Antibody Fv designs against a Comamonadaceae type III secretion chaperone

An aspartate on a loop, just ahead of a short hydrophobic strand, was the landmark of the site on this type III secretion system chaperone from Comamonadaceae. Around it, strands bearing mostly nonpolar side chains were bordered by loops rich in acidic and polar residues. All structures and binding outcomes described here were predicted by computation, and none was measured.

Target sequence: MPTLDFPGLVQRYCQSVRLPSPVLDNGALCVIEPEDSSAVILAWDEERDDVVIIVPLDTRSAELDRQQAHDILCAAFVGQNLRGAAVGIDPTTGVLTLWRRLAGEAASLSRLTLDIRNTIEVAQELRR

Starting antibody Fv: VH: QVQLVQSGAEVKKPGESLKISCKGSGYTFTDDRIGWVRQKPGKGLEWVGIINPGLSLTRYSPSFQGLVTFSADKSSSTAYLQWSSLQASDTAIYYCARRDVRSYNAGLDVWGQGTTVTVSS VL: QSVLTQPPSASGTPGQRVTISCSGGSSNFRVYAINWYQQLPATAPKLLIYNNDKRPSGVSDRFSGSKSGTSASLAISGLQSVDEADYFCAAKLFFLNRHLFGGGTKLTVL

The two are predicted to dock like this:
């Protein structure tokens, strides 16, 4: 079974949206900065053969009260109010983070483009 | 009491094969990953790669792909690093180290004592 | 090419505070979890700092770590002759099974 060509996929994405060619760490991780938005992290989870799309929300978990945390968990239930994305806390930074997985066998330029756009748009909605 | 104990020093000639070991104790061997790190004489640390013994999955640093093979024996809680044909440039100390996946971002928290491999004619 | 850059050497006198820097060559550095390892002469490396600024149990509070979006630092306060060692930063790419080492810094205590 062929594995995902993650470097090639991400390079085609960046070309298609007129971003600079990505800098990939060992072919498995890059940070891109779409125009007028925060960082988007693209990672290849080689154990699962998935693309992982990660968008930080700029809010630290320590800044949330109980009701805010409850409301975020409700919105994230099965991805229903996040266009299929999940929310979690980045253990490195403590920052609330949207993420989603795209299975390697389903990964195409059009599908990656859609998933990145949806994740960014949800992030923009959640920031205020 | 998590420990990694490595096999003893090896002196080899170019072209010979070698398999060195790293035995873990004090934890569930299949729950964590074992990383391998090379240090040439007088040089810094180099990432060789990692094995997940529970899934028998290996990932090699690009510069080591095709040059070494990782394996593990679950019944003896032992990870192995193997060369089919040693070269003089393989002369180094080789460390194994545990990555505890349950402690997110814990780094390589337990290291073996190192196995010195000398390859000379 | 190394992803992480460290000065090859550093020095200080006993009692001083010394810092050792670690920087990446791209914006990817912002998402690294930076670990620091101490290697005393003829010994295996030892984890000093993980996840940018956390100390494992048993590591002196004279050692501290910090990180910005462009660099990370290891600080050693109250410098002692026993701190003379090589110090390596390493990037752990959080859930990915990859570690990247800096070139190392040899610390000399004068």
């Amino acid at each position: 079974m062929p594995t995902l060509d993650f470097p090639g996929l991400v390079q085609r994405y960046c070309q298609s949206v007129r971003l600079p060619s990505p800098v990939l760490d060992n072919g498995a991780l890059c940070v891109i900065e779409p125009e007028d938005s925060s960082a988007v992290i693209l990672a290849w989870d080689e154990e699962r053969d998935d693309v992982v799309i990660i968008v930080p929300l700029d809010t630290r978990s320590a800044e949330l009260d109980r009701q805010q945390a409850h409301d975020i968990l409700c919105a994230a239930f099965v991805g229903q109010n996040l266009r299929g994305a999940a929310v979690g806390i980045d253990p490195t930074t403590g920052v609330l983070t949207l993420w989603r997985r795209l299975a390697g066998e389903a990964a195409s330029l059009s599908r990656l483009t859609l998933d990145i756009r949806n994740t960014i748009e949800v992030a923009q909605e959640l920031r205020r | 009491q998590v420990q990694l104990v490595q096999s003893g020093a090896e002196v080899k000639k170019p072209g010979e094969s070698l398999k060195i070991s790293c035995k873990g104790s004090g934890y569930t061997f299949t729950d964590d990953r074992i990383g391998w790190v090379r240090q040439k004489p007088g040089k810094g640390l180099e990432w060789v790669g990692i094995i997940n013994p529970g899934l028998s999955l290996t990932r090699y640093s690009p510069s080591f792909q095709g040059l070494v093979t990782f394996s593990a024996d679950k019944s003896s809680s032992t990870a192995y690093l193997q060369w089919s044909s040693l070269q003089a440039s393989d002369t180094a100390i080789y460390y194994c180290a545990r990555r505890d996946v349950r402690s997110y971002n814990a780094g390589l928290d337990v290291w073996g004592q190192g196995t010195t491999v000398t390859v000379s004619s | 090419q190394s992803v992480l850059t460290q000065p090859p050497s550093a020095s200080g006198t006993p009692g001083q505070r010394v810092t050792i820097s670690c920087s990446g060559g791209s914006s990817n550095f912002r998402v690294y979890a930076i670990n620091w390892y101490q290697q005393l002469p003829a010994t295996a490396p030892k984890l000093l700092i993980y996840n940018n600024d956390k100390r494992p149990s048993g590591v002196s509070d004279r050692f501290s770590g910090s990180k910005s979006g462009t660099s990370a630092s290891l600080a050693i306060s109250g410098l002692q002759s026993v701190d003379e060692a090589d110090y390596f930063c390493a990037a752990k790419l959080f859930f990915l099974n990859r570690h990247l080492f800096g070139g190392g810094t040899k610390l000399t205590v004068l």

Residues are numbered sequentially along each chain, not by an antibody convention. In the starting model, light-chain N28 and Y32 of CDR-L1 hydrogen-bonded to that aspartate, target D25, and light-chain R30 formed a salt bridge with target E33. CDR-L3 lay across the strands, with light-chain F95 against target A43 and I54. Heavy-chain R33 and R59 paired with target E47 and E46, respectively, while CDR-H3 reached target P91 and T92.

1. Light-chain V31->E lowered computed binding relative to the starting design. The valine, in CDR-L1, had rested against target V31 and I41, and with glutamate there the complex could not be modelled with confidence. A likely reason is that a carboxylate loses its water in such a nonpolar spot and gets little in return. The starting design was kept.

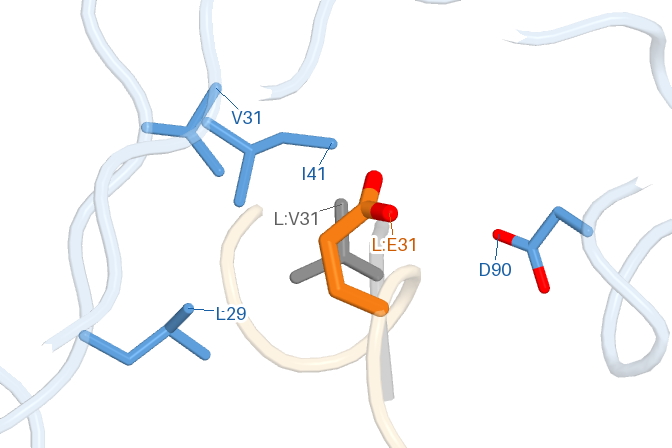
Light-chain V31->E, with the old side chain in gray, the new one in orange, and target L29, V31, I41 and D90 in blue. Here and below, any dashes link polar atoms that lie close in one sampled model; some don't hold up in repeat predictions, and the text doesn't count them.

2. Heavy-chain R33->H left computed binding about where it was. The CDR-H1 arginine had formed a salt bridge with target E47, whereas histidine found no lasting partner. Elsewhere, light-chain N28 gained contact with target L29, light-chain N51 lost its hydrogen bond to the target P91 backbone, and light-chain R98 lost its packing against target N26. The salt bridge appeared dispensable, but the change brought no advantage and was not kept.

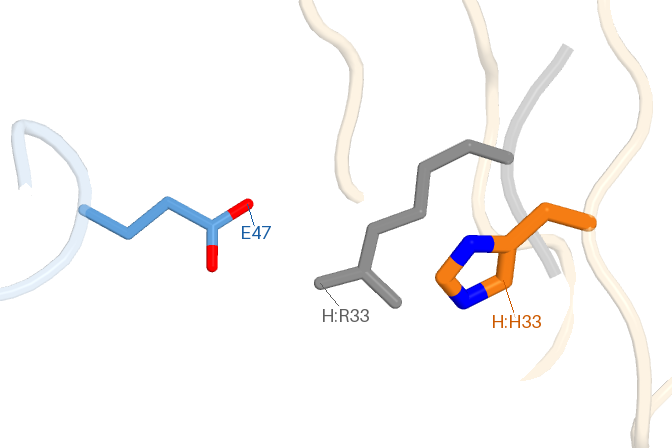
Heavy-chain R33->H beside target E47.

3. With light-chain N28->G, computed binding went down. This CDR-L1 asparagine had hydrogen-bonded to the backbone of target V23 and V31, and it both bonded to and lay against target D25. The glycine variant gave no reliable binding arrangement. Removing the amide probably broke a link between the target's loop and its neighboring strand, and glycine may also have loosened CDR-L1. The asparagine stayed.

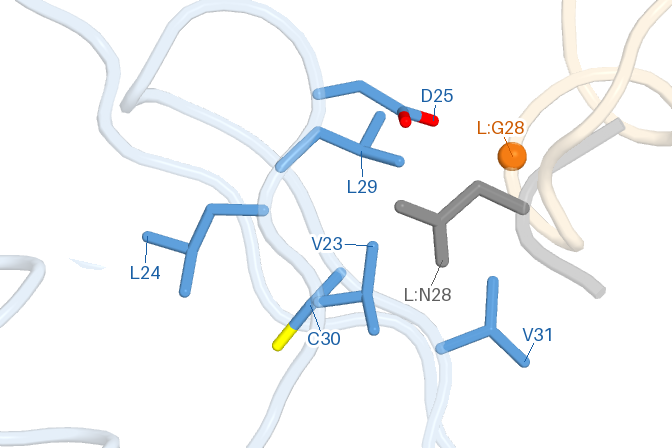
Light-chain N28->G among target V23, L24, D25, L29, C30 and V31.

4. Light-chain F94->W was expected to help, and it became the best design so far. In CDR-L3, phenylalanine had only grazed target D90 and T92, while tryptophan settled against target P91. Proline rings pair well with aromatic faces, and the larger indole plausibly closed a gap. Heavy-chain N52 and R59 also gained hydrogen bonds to target E47, the latter to its backbone. Heavy-chain R59 gave up its salt bridge with target E46, and light-chain S26 lost contact with target V23.

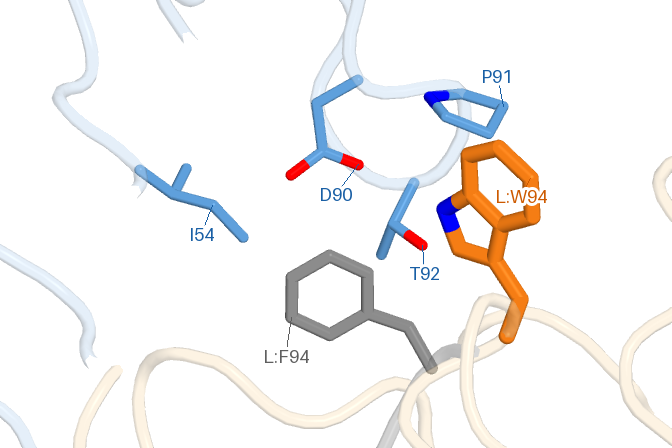
Light-chain F94->W near target I54, D90, P91 and T92.

5. Computed binding fell sharply with light-chain V31->I. In the best design so far, the valine was nestled among target L29, V31 and I41, and with isoleucine no dependable complex emerged. Since isoleucine is also nonpolar and only a methylene larger, the result suggested a tight limit on size or shape, though there were no new contacts to confirm that. The change was dropped.

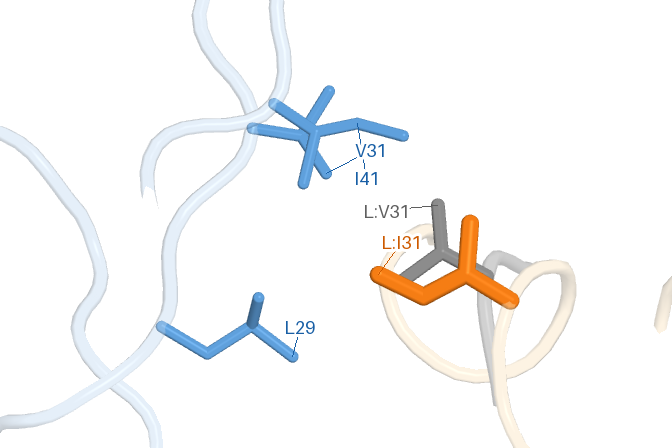
Light-chain V31->I with target L29, V31 and I41.

6. Heavy-chain L57->Y/light-chain L96->Y was expected to hurt. The CDR-H2 tyrosine kept the leucine's contact with target E47 and added E46, while the CDR-L3 tyrosine met target A28 where the leucine had met D45. Heavy-chain R59 left target E47 for a salt bridge with E46, and light-chain W94 came off target P91. The added bulk may have shifted the antibody out of a better fit, but neither change was tested alone. Both leucines were retained.

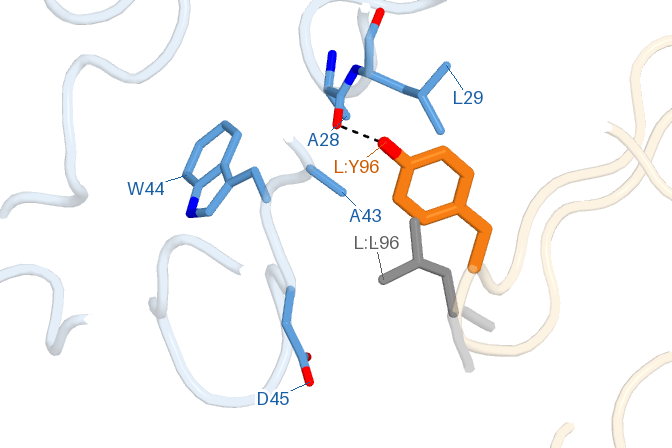
Light-chain L96->Y with target A28, L29, A43, W44 and D45.

7. Light-chain R98->W raised computed binding by a large margin and was carried forward alongside light-chain W94. The CDR-L3 arginine had made a salt bridge with target E46 and a hydrogen bond to the target N26 backbone. Tryptophan instead spread over target D25, N26, A28 and L29. Light-chain S26, N28 and L100 picked up contacts with target V23, C30 and D25, respectively, although heavy-chain R59 lost its bond to the target E47 backbone. A broad, rigid ring covering this turn seemed to be worth much more than a flexible charge pair.

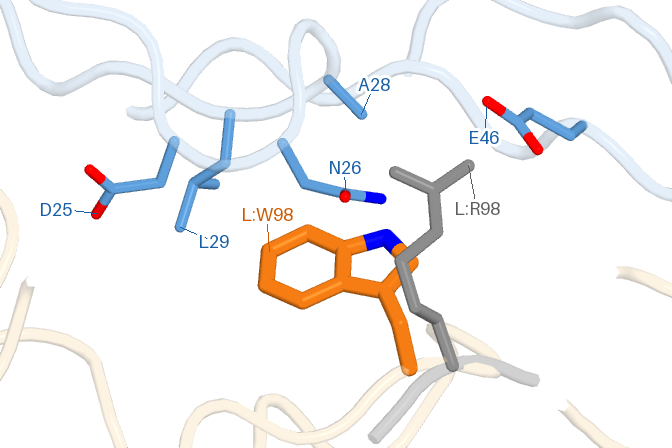
Light-chain R98->W beside target D25, N26, A28, L29 and E46.

8. Light-chain Y32->T sent computed binding down from the new best design so far. The CDR-L1 tyrosine had hydrogen-bonded to target D25 while leaning on D25 and L29. Threonine only brushed target L29, and light-chain L100 lost touch with target D25, though heavy-chain N52 gained contact with target E47. Threonine has a hydroxyl too, but was presumably too short to place it where tyrosine did. It was not adopted.

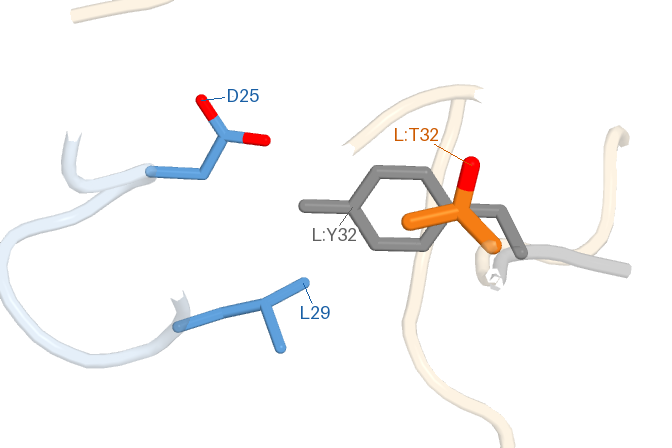
Light-chain Y32->T next to target D25 and L29.

9. Light-chain Y32->G was expected to hurt badly. Glycine removed both the ring that met target D25 and L29 and the hydroxyl that could bond to D25, and the antibody could no longer be placed with confidence. Taken with the previous step, this suggested that a small side chain preserved a little of the fit or loop shape, and that glycine preserved less still. Tyrosine remained.

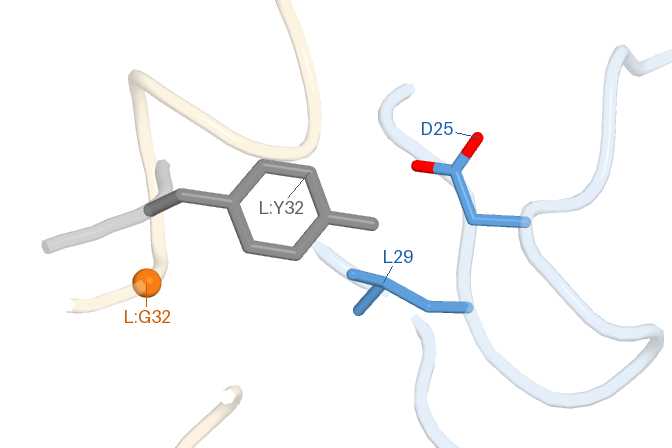
Light-chain Y32->G next to target D25 and L29.

10. Computed binding dropped with heavy-chain L57->D/light-chain A33->E. In CDR-H2, the leucine's contact with target E47 gave way to an aspartate close to that like charge. In CDR-L1, glutamate kept the alanine's contact with target T92 and added a hydrogen bond to it, but sat near target D90. Light-chain N51 and F95 lost contact with target T92 and V52, respectively, while light-chain V3 reached target D25. Repulsion at either position could explain the result, and neither change was kept.

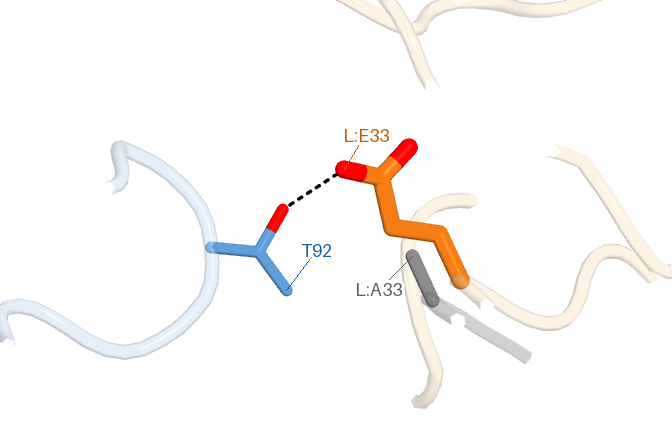
Light-chain A33->E beside target T92.

11. Light-chain W98->H brought a steep fall in computed binding. Histidine still touched target N26 and formed a hydrogen bond with target E46, but it lacked the tryptophan's contacts with D25, A28 and L29. Light-chain W94 also moved from target P91 to I54. New contacts from heavy-chain R59 to target P2 and from heavy-chain N105 to target T92 did not compensate. As with arginine, a polar link to target E46 appeared a poor substitute for covering the turn, and tryptophan stayed.

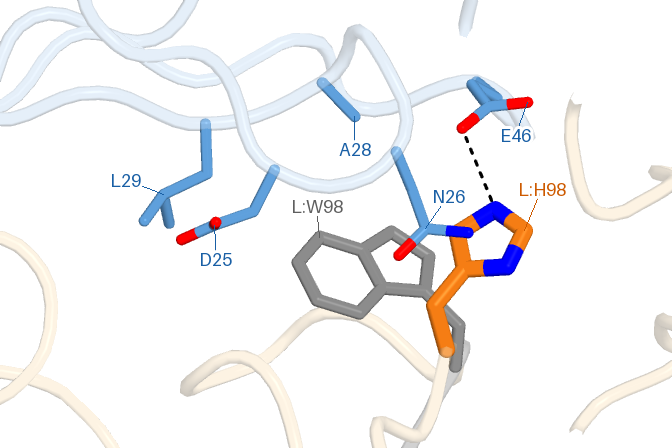
Light-chain W98->H with target D25, N26, A28, L29 and E46.

12. Heavy-chain Y104->G was expected to hurt and was set aside. The CDR-H3 tyrosine had lain against target P91, whereas glycine made only glancing contact with P91 and T92. Heavy-chain R59 also lost a hydrogen bond to the target E46 backbone. The simplest reading was that the proline benefited from aromatic cover from the heavy chain as well as the light.

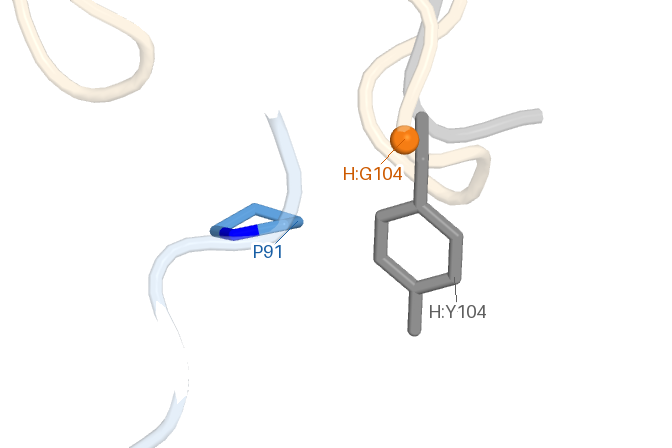
Heavy-chain Y104->G near target P91.

13. With heavy-chain R59->Y/light-chain V31->A, computed binding went up, and both changes joined the best design so far. The CDR-H2 arginine had touched target E46 and bonded to its backbone, while tyrosine hydrogen-bonded to target N26. In CDR-L1, alanine met target L29 and I41 where valine had met V31 and I41, and light-chain S27 gained a hydrogen bond to the target V31 backbone. A smaller side chain may have let the loop sit closer, which would agree with the glutamate and isoleucine results. However, the gain could not be assigned to either change alone.

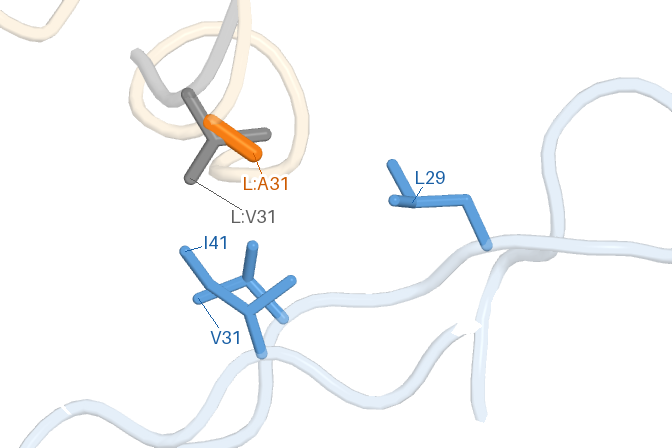
Light-chain V31->A among target L29, V31 and I41.

14. Light-chain N51->T reduced computed binding and was not carried forward. This CDR-L2 position touched target T92 both before and after, so its own contacts did not explain the decline. Elsewhere, light-chain W94 lost contact with target T92, and light-chain S27 lost its bond to the target V31 backbone. The branched threonine may have nudged the neighboring loops.

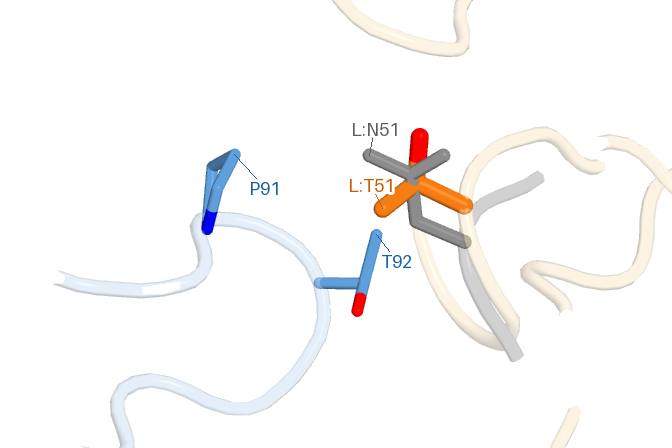
Light-chain N51->T beside target P91 and T92.

15. Heavy-chain S103->G/light-chain N51->T was expected to hurt relative to the best design so far. Neither serine nor glycine at the CDR-H3 position held a persistent contact with the target. Threonine, like asparagine, touched target T92, and light-chain W94 again lost its contact with that residue. Since the threonine had lowered computed binding on its own, it probably contributed here, and the glycine did not rescue it. Both changes were dropped.

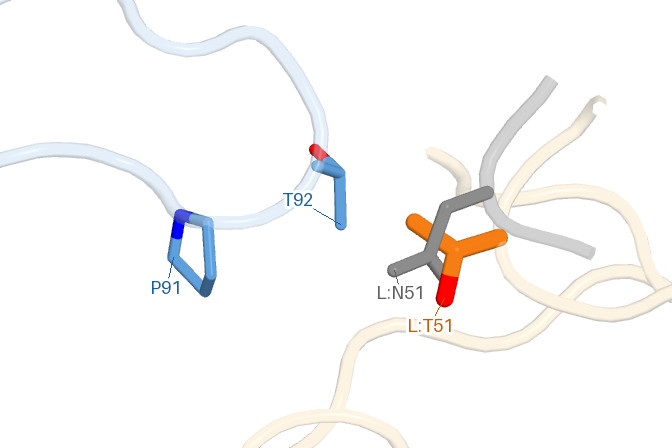
Light-chain N51->T with target P91 and T92.

The best design overall came from step 13. It carried heavy-chain R59->Y and light-chain V31->A/F94->W/R98->W. Its computed binding was far above that of the starting design, and its interface was predicted with confidence.

Final antibody Fv: VH: QVQLVQSGAEVKKPGESLKISCKGSGYTFTDDRIGWVRQKPGKGLEWVGIINPGLSLTYYSPSFQGLVTFSADKSSSTAYLQWSSLQASDTAIYYCARRDVRSYNAGLDVWGQGTTVTVSS VL: QSVLTQPPSASGTPGQRVTISCSGGSSNFRAYAINWYQQLPATAPKLLIYNNDKRPSGVSDRFSGSKSGTSASLAISGLQSVDEADYFCAAKLWFLNWHLFGGGTKLTVL

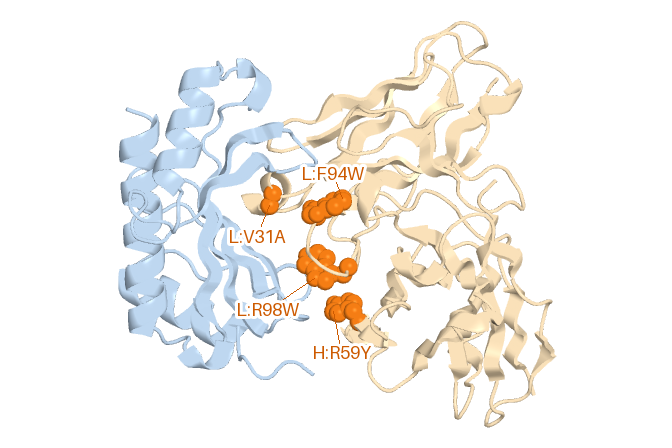
The whole final complex, with the target in pale blue, the binder in pale orange and the side chains that differ from the start as orange spheres.

The predictions favored an interface carried mainly by the light chain and centered on target D25 through V31. There they preferred an asparagine at light-chain 28 to bond with the target's backbone and D25, a tyrosine at light-chain 32 to reach target D25 and L29, and a tryptophan at light-chain 98 to cover the turn. Around target P91, they favored large aromatics at light-chain 94 and heavy-chain 104, with asparagine preferred over threonine at light-chain 51. A small nonpolar residue suited light-chain 31, although alanine was only assessed together with heavy-chain Y59. Light-chain F95 on the nonpolar strands and light-chain R30 opposite target E33 were present in both the starting and final interfaces, but were never varied.

The predictions argued against enlarging or charging light-chain 31, against shrinking light-chain 28, 32 or 98 or heavy-chain 104, and against the paired addition of acids near target E47 and D90. Extra aromatic bulk was not favored everywhere, as the tyrosine pair at heavy-chain 57 and light-chain 96 showed. Despite the site's acidic rim, salt bridges to target E46 and E47 appeared expendable, and the models favored close-fitting rings and well-placed hydrogen bonds.